The binder covered a largely helical surface of the divalent-cation tolerance protein CutA, where leucine and alanine side chains lay among polar and charged groups, including two arginines on loops.

CutA sequence: MSRQTETDVQILYCTAADQQQALAIGQSLVDARLAACVNILGPMTSIYRWEDKTETSVEVAFIVKTTTECVDLAISLIKNMHSYELPCIVTVPVSGGCGDFLSWIRQSVAR

The starting design, a 79-residue minibinder: SIREEHIRMLEELLAKVEAGEISEESLQERFREILEEMIEYAKEKQRKFYEDLIKVLPKMEKEPIAVLINIQIQILKNQ

Structure prediction before any mutation:
């Protein structure tokens, strides 16, 4: 099954209020070995509805590369460190890729 | 306060790790005990974090555990 559909590697797509928050969260995830790496994509404009209003704000997007085993704790850490009560944290399962890179992710977490 | 006591317990544990005065197994056990106590006083998102951490803790090495202890100390101090 995993050979043809999904791996045990997960990507989290996340947002932070600013660059400083994204850096703090990313550093913590990698240092705690809950992520192999974190990519901070930089500032972006978010458009969304909140409390019956359309809002526009500047946020920072970041990507977390981890495993199925670590993903729940990684999410919990991000939530615990996040300034928002409802932060954007969504998972995307990885269906495949460069085997050596996927192996490096696995070796970098949960140790 | 209870929060100040939890900070003191975590700081004491972190100091033992930094001094090389605790085994990996003892560190895991002691941190679990502290987390279980903190759960009783924690708000929902903190409680979920502690619960998830307890599940993974037996697989973790000293270094990432120390990182998590320090993160928790900073979070508690900012409350």
């Amino acid at each position: 099954m995993s050979r043809q559909t999904e791996t045990d590697v997960q990507i989290l797509y996340c947002t932070a209020a600013d660059q400083q928050q994204a850096l703090a969260i990313g550093q913590s995830l990698v240092d705690a070995r809950l992520a192999a790496c974190v990519n901070i994509l930089g500032p972006m404009t978010s458009i969304y509805r909140w409390e019956d209003k359309t809002e526009t704000s500047v946020e920072v997007a970041f990507i977390v590369k981890t495993t199925t085993e670590c993903v729940d704790l990684a999410i919990s850490l991000i939530k615990n460190m996040h300034s928002y009560e409802l932060p954007c944290i969504v998972t995307v399962p990885v269906s495949g890729g460069c085997g050596d890179f996927l192996s490096w992710i696995r070796q970098s977490v949960a140790r | 306060s209870i929060r100040e006591e939890h900070i003191r317990m975590l700081e004491e544990l972190l100091a033992k790790v930094e001094a090389g005065e605790i085994s990996e197994e003892s560190l895991q056990e002691r941190f679990r005990e502290i987390l279980e106590e903190m759960i009783e006083y924690a708000k929902e998102k903190q409680r979920k974090f502690y619960e998830d951490l307890i599940k993974v803790l037996p697989k973790m090495e000293k270094e990432p555990i120390a990182v998590l202890i320090n993160i928790q100390i900073q979070i508690l101090k900012n409350q």

Every structure described here, and every gain, loss or lack of change, came from computation rather than measurement.

In the starting model, the binder's third helix lay against CutA Leu73, Ser76, Leu77 and Asn80, and its fourth helix covered the region around CutA Ala32. Salt bridges reached CutA Glu69 and Arg33. Each mutant was made from, and compared with, the best design up to that point, called the parent. All substitutions were in the binder.

## Glu63Gln + Leu68Val

On the binder's fourth helix, Glu63 formed a salt bridge with CutA Arg33, and Leu68 rested against CutA Ala32. Replacing both was expected to reduce affinity sharply. Gln63 only grazed CutA Asp31, and Val68 scarcely reached Ala32. Losing the charge and shortening the nonpolar side chain could each have contributed.

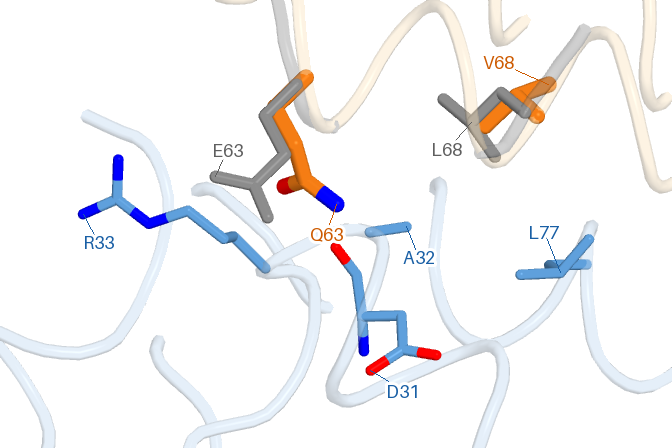
Leu68Val and Glu63Gln, with old side chains in gray, new ones in orange, and CutA Asp31, Ala32, Arg33 and Leu77 in blue. Dashes in these pictures mark polar contacts in a single prediction; the description keeps to bonds found in a majority of the models.

## Phe49Lys + Asp52Glu + Ile75Lys

Binder Phe49 covered CutA Leu73, Ser76, Leu77 and Asn80, while Asp52 touched that Leu73 and hydrogen-bonded to Ser76. Binder Ile75 brushed CutA Asn80 and Met81. The predicted effect was strongly negative. The binder shifted, with Lys49 and Lys75 hydrogen-bonding to the CutA backbone at His82 and Asn80, respectively, and Glu52 pairing with CutA Lys79. These polar contacts apparently could not replace the aromatic packing and the salt bridges lost in the move.

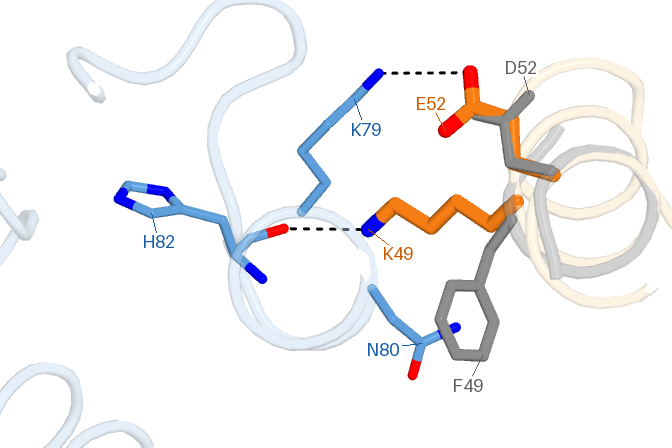
Phe49Lys and Asp52Glu near CutA Lys79, Asn80 and His82, with the old binder laid onto the new pose.

## Lys48Tyr + Glu61Tyr + Glu63Arg

Binder Lys48 hardly met CutA Ser76, whereas Glu61 and Glu63 both paired with CutA Arg33. Glu61, in a loop, also lay against CutA Arg111 and shared a backbone hydrogen bond with it. The mutant was predicted to destabilize the complex greatly. Tyr61 still leaned on Arg111, but Tyr48 and Arg63 found no steady partner. Removing both acids beside Arg33, and adding a positive charge there, was the likely cause.

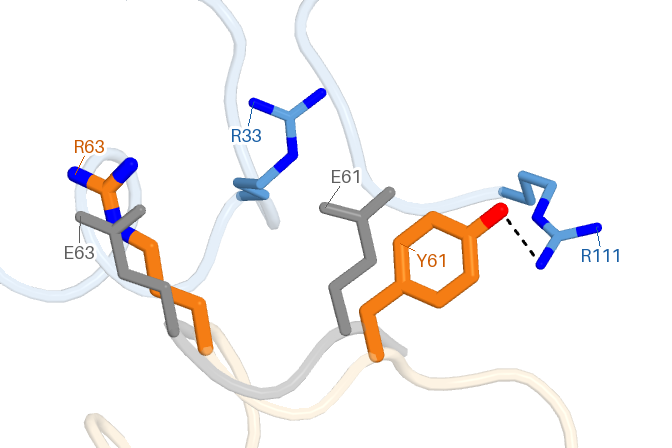
Glu61Tyr and Glu63Arg with CutA Arg33 and Arg111.

## Lys59Glu

Lys59, at the end of the binder's third helix, formed a salt bridge with CutA Glu69. Reversing its charge was expected to hurt. Glu59 made only glancing contact with CutA Arg111, and binder Asp52 and Val56 came away from CutA Leu73. An acid facing Glu69 probably turned attraction into repulsion and loosened the neighboring packing.

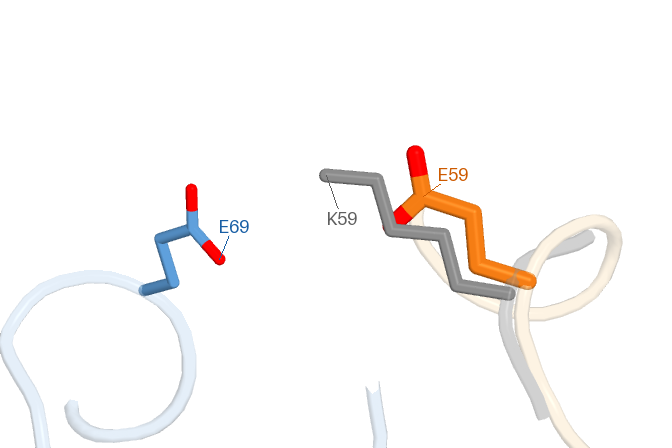
Lys59Glu beside CutA Glu69.

## Lys48Asn + Phe49His + Pro64Tyr

Binder Lys48 lay just within reach of CutA Ser76, Phe49 covered the patch around CutA Leu73 and Leu77, and Pro64 sat against CutA Ala32 and Arg33. Together the substitutions were predicted to be very harmful. No reliable binding arrangement emerged, so new contacts could not be assigned. Histidine's greater polarity and tyrosine's bulk were both possible causes.

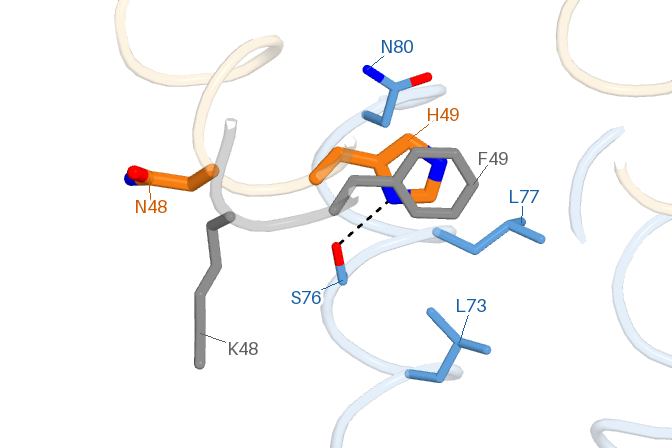
Phe49His and Lys48Asn with CutA Leu73, Ser76, Leu77 and Asn80.

## Lys59His + Met60Gln

Binder Lys59 supplied the bridge to CutA Glu69, and the adjoining loop residue Met60 lightly touched CutA Ala32 and Arg111. This pair was expected to hurt badly, and the binder could not be placed with confidence. Histidine, shorter and mostly uncharged, would probably replace lysine poorly, although the loss of methionine may also have mattered.

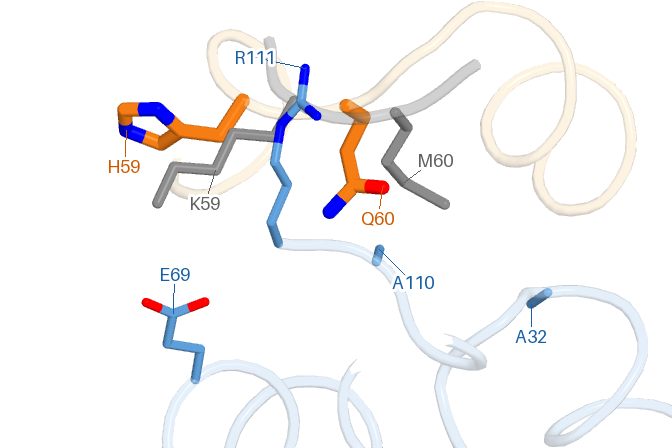
Lys59His and Met60Gln with CutA Ala32, Glu69, Ala110 and Arg111.

## Glu63Val + Val67Thr

In the parent's fourth helix, Glu63 paired with CutA Arg33, and Val67 lay on CutA Asp31 and Ala32. The mutant was expected to reduce affinity substantially. Thr67, similar to valine in shape, kept both contacts, but Val63 had no lasting partner, and binder Glu61 lost its hold on CutA Arg111. The missing salt bridge was the likelier cause, though position 63 was not changed alone.

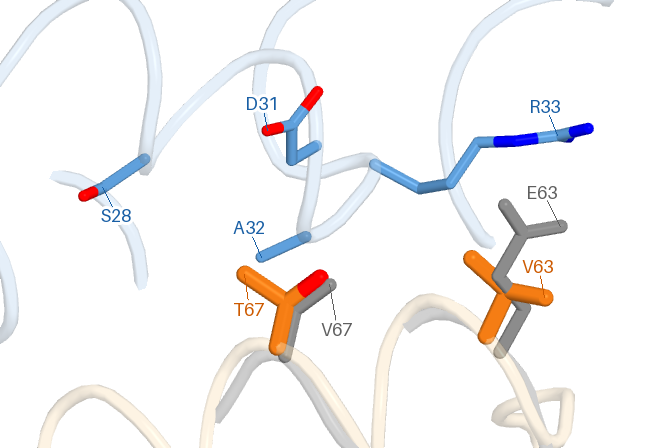
Val67Thr and Glu63Val with CutA Ser28, Asp31, Ala32 and Arg33.

## Leu53Val + Ile75Met

Leu53, on the binder's third helix, touched CutA Leu73, while Ile75, on the fourth, only skimmed CutA Asn80 and Met81. The pair was predicted to stabilize the complex, and this mutant became the parent. Val53 still reached Leu73, and Met75 settled against Asn80. Methionine's longer, flexible chain may have closed a gap, but its share of the gain could not be separated from valine's.

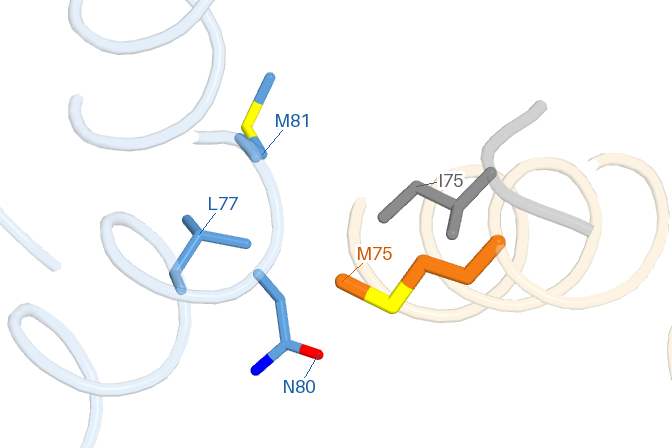
Ile75Met with CutA Leu77, Asn80 and Met81.

## Asp52Phe + Val56Leu + Lys59Asn

In the new parent, Asp52 touched CutA Asp72 and Leu73 and hydrogen-bonded to Ser76. Binder Val56 also met Leu73, and Lys59 paired with CutA Glu69. The predicted effect was negative. Phe52 lay across the aspartate's three partners, Leu56 reached CutA Glu69, Leu73 and Ala110, and Asn59 hydrogen-bonded to Glu69. The broader packing seemingly failed to repay the loss of the salt bridge and the Ser76 hydrogen bond.

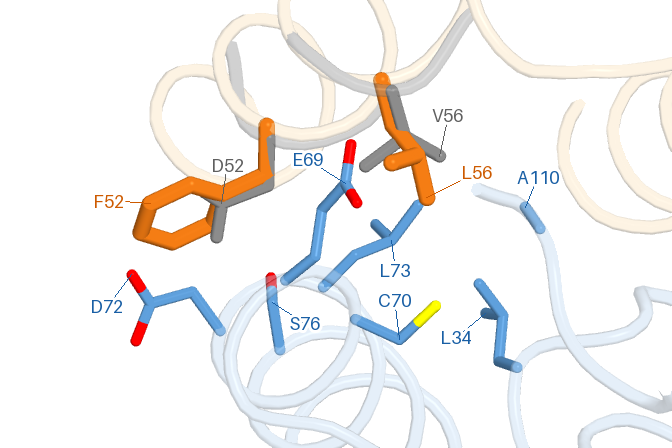
Asp52Phe and Val56Leu with CutA residues including Glu69, Asp72, Leu73, Ser76 and Ala110.

## Gln46Arg + Asp52Glu

Gln46, early in the binder's third helix, grazed CutA Asn80, and Asp52 held the hydrogen bond to CutA Ser76. The substitutions were predicted to be harmless but offered no advantage, and were not kept. Arg46 hydrogen-bonded to Asn80, whereas Glu52 lost the Ser76 bond and sat close to the like charge of CutA Asp72. Gains and losses may have cancelled.

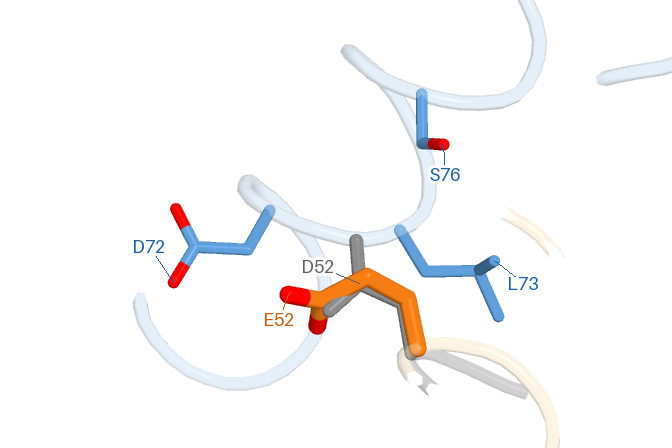
Asp52Glu with CutA Asp72, Leu73 and Ser76.

## Val56Leu

Val56 rested on CutA Leu73 from the binder's third helix. On its own, leucine here was expected to enhance affinity, and it was carried forward. Leu56 touched CutA Glu69 as well as Leu73, although binder Asp52 now lay near the like-charged CutA Asp72. The extra carbon probably filled the space better, suggesting that the earlier triple mutant containing Leu56 had suffered from its other substitutions.

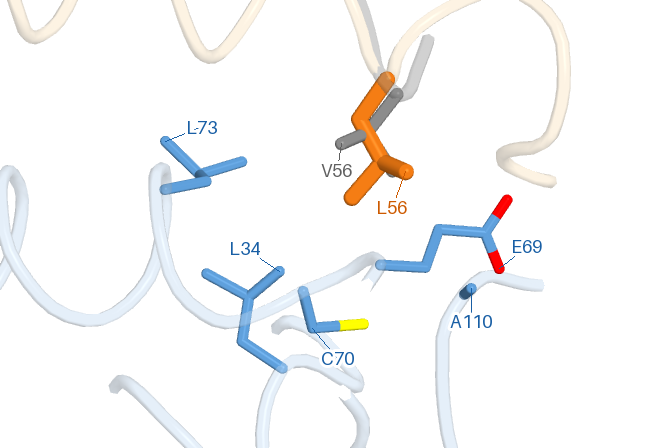
Val56Leu with CutA Leu34, Glu69, Cys70, Leu73 and Ala110.

## Glu37Lys + Lys43Glu + Gln72Ser

Glu37 lay in the binder's second helix, Lys43 in a loop and Gln72 in the fourth helix, none in steady contact with CutA. The combination was predicted to be helpful, and all three substitutions entered the parent. The new residues made no steady contact either, so the interface did not explain the gain.

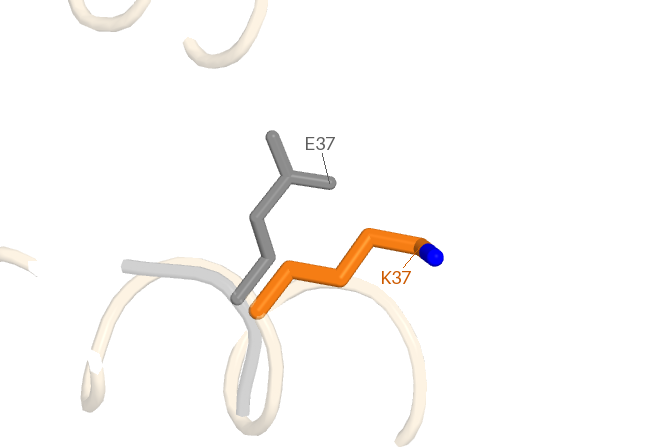
Glu37Lys, with no CutA residue near enough to be drawn.

## Lys48Glu + Phe49Lys

Binder Lys48 brushed CutA Asp72 and Ser76, while Phe49 spread over CutA Leu73, Ser76 and Leu77. The mutant was predicted to destabilize the complex severely, and its position on CutA was uncertain. A charged lysine was presumably a poor cover for the leucines, and Glu48 may have added repulsion from Asp72.

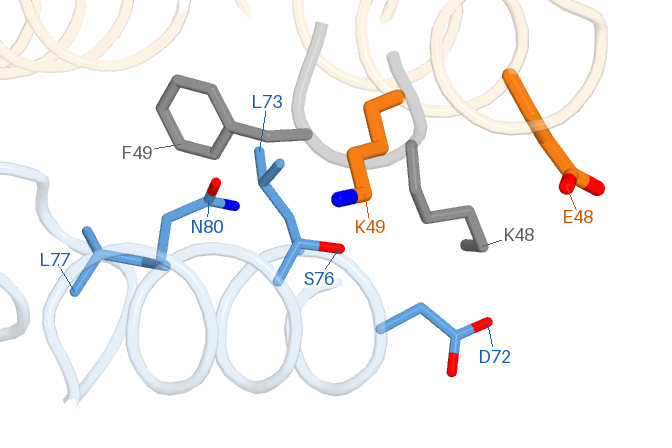
Phe49Lys and Lys48Glu with CutA Asp72, Leu73, Ser76, Leu77 and Asn80.

## Gln46Leu

Binder Gln46 had only a marginal contact with CutA Asn80. Leucine was expected neither to help nor to hurt, and the parent was retained. Leu46 stayed just as peripheral, and binder Ile71 lost contact with CutA Leu77. The added nonpolar surface apparently found little to cover.

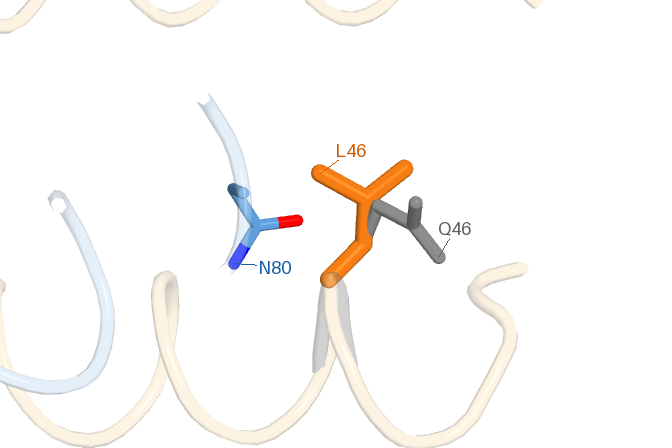
Gln46Leu beside CutA Asn80.

## Phe49Ile + Leu56Trp + Lys59Tyr

Along the binder's third helix, Phe49 and Leu56 shared CutA Leu73, and Lys59 paired with CutA Glu69. The predicted effect of replacing all three was markedly negative. No dependable model of the complex resulted. Losing the flat ring at 49, crowding position 56 or removing the charge at 59 could each have been responsible.

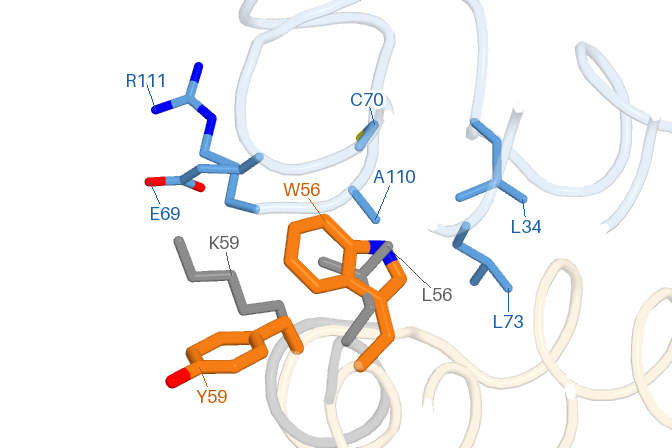
Leu56Trp and Lys59Tyr with CutA Leu34, Glu69, Cys70, Leu73, Ala110 and Arg111.

## Gln46Asp

The parent's Gln46 scarcely reached CutA Asn80. Aspartate in its place was predicted to be harmful. Asp46 touched Asn80 just as lightly, but neighboring binder Lys45 lost its packing against CutA Lys79 and Asn80 and its backbone hydrogen bond to the latter. Binder Leu56 and Lys59 gained contacts farther along. Since leucine had been tolerated, the short, charged aspartate may have disturbed how this end of the helix sat.

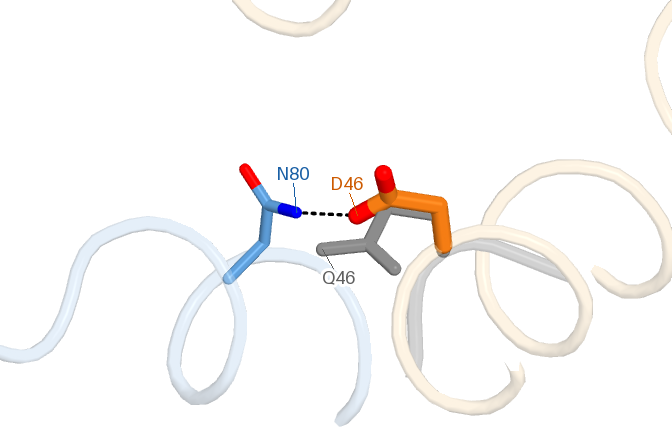
Gln46Asp beside CutA Asn80.

## Val67Ala

Val67, on the binder's fourth helix, lay against CutA Asp31 and Ala32. The predicted effect of trimming it was neutral, and the substitution was not adopted. Ala67 preserved both contacts, though binder Ile71 slipped off CutA Leu77. The helix probably passed close enough here for a methyl group to suffice.

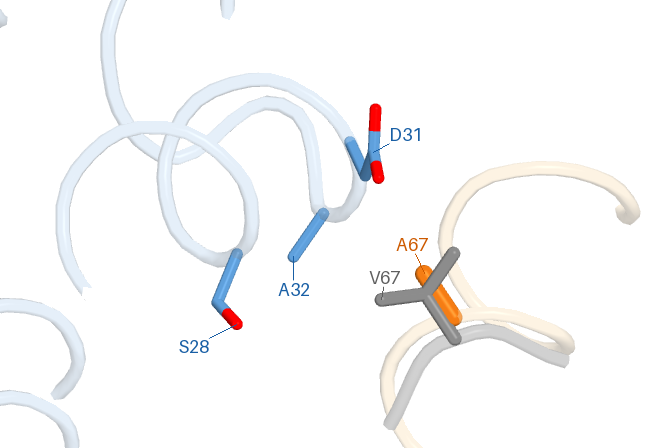
Val67Ala with CutA Ser28, Asp31 and Ala32.

## Gln46Met + Phe49Lys + Leu68Met

Binder Gln46 skimmed CutA Asn80, Phe49 covered CutA Leu73, Ser76 and Leu77, and Leu68 met CutA Ala32. The mutant was expected to reduce affinity greatly, and no convincing placement was found. Suspicion again fell on putting a charge against the leucine patch, although the methionines could not be cleared.

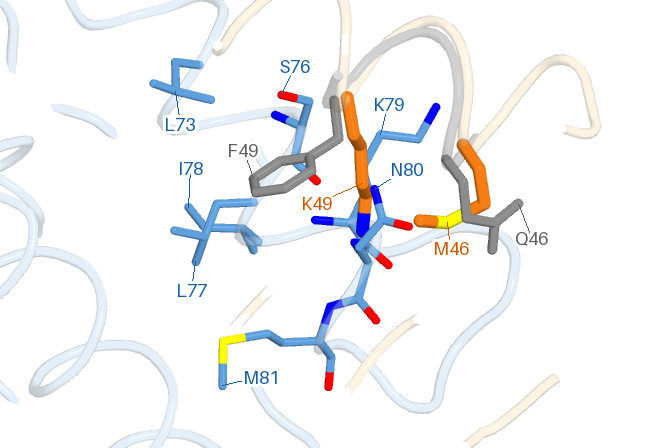
Phe49Lys and Gln46Met laid onto the parent's pose, with CutA residues including Leu73, Ser76, Leu77 and Asn80.

## The resulting design

The best design carried Glu37Lys + Lys43Glu + Leu53Val + Val56Leu + Gln72Ser + Ile75Met, which together were expected to enhance affinity greatly over the start.

Its sequence: SIREEHIRMLEELLAKVEAGEISEESLQERFREILEKMIEYAEEKQRKFYEDVIKLLPKMEKEPIAVLINISIQMLKNQ

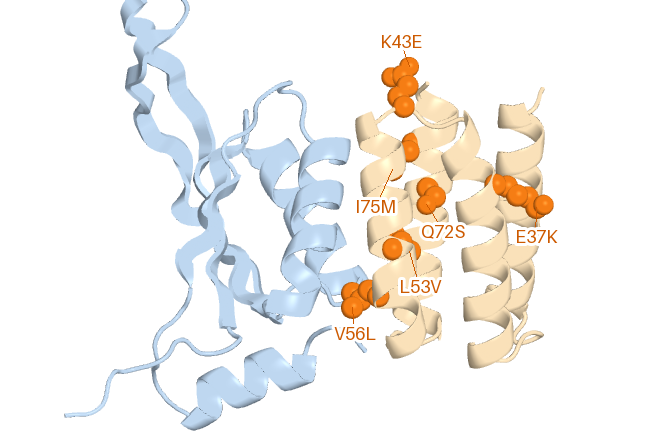
The whole final complex, with CutA in pale blue, the binder in pale orange and side chains that differ from the start as orange spheres.

The predictions favored a nonpolar cover for CutA Leu73 and Leu77, supplied by binder Phe49, Val53, Leu56 and Ile71, with Met75 against CutA Asn80. Of the retained substitutions, only leucine at 56 was predicted to help in isolation. Binder Pro64, Val67 and Leu68 covered CutA Ala32, and alanine sufficed at 67.

Around this center, the predictions favored complementary polar groups: binder Lys59 for CutA Glu69, binder Glu61 and Glu63 for CutA Arg33, and binder Asp52 for CutA Ser76, although Glu52 was tolerated alongside Arg46. They argued against glutamate at binder position 59 and aspartate at the otherwise permissive 46. They also argued for keeping binder Phe49 and Glu63, since every mutant that replaced either, always together with other substitutions, was predicted to be very harmful.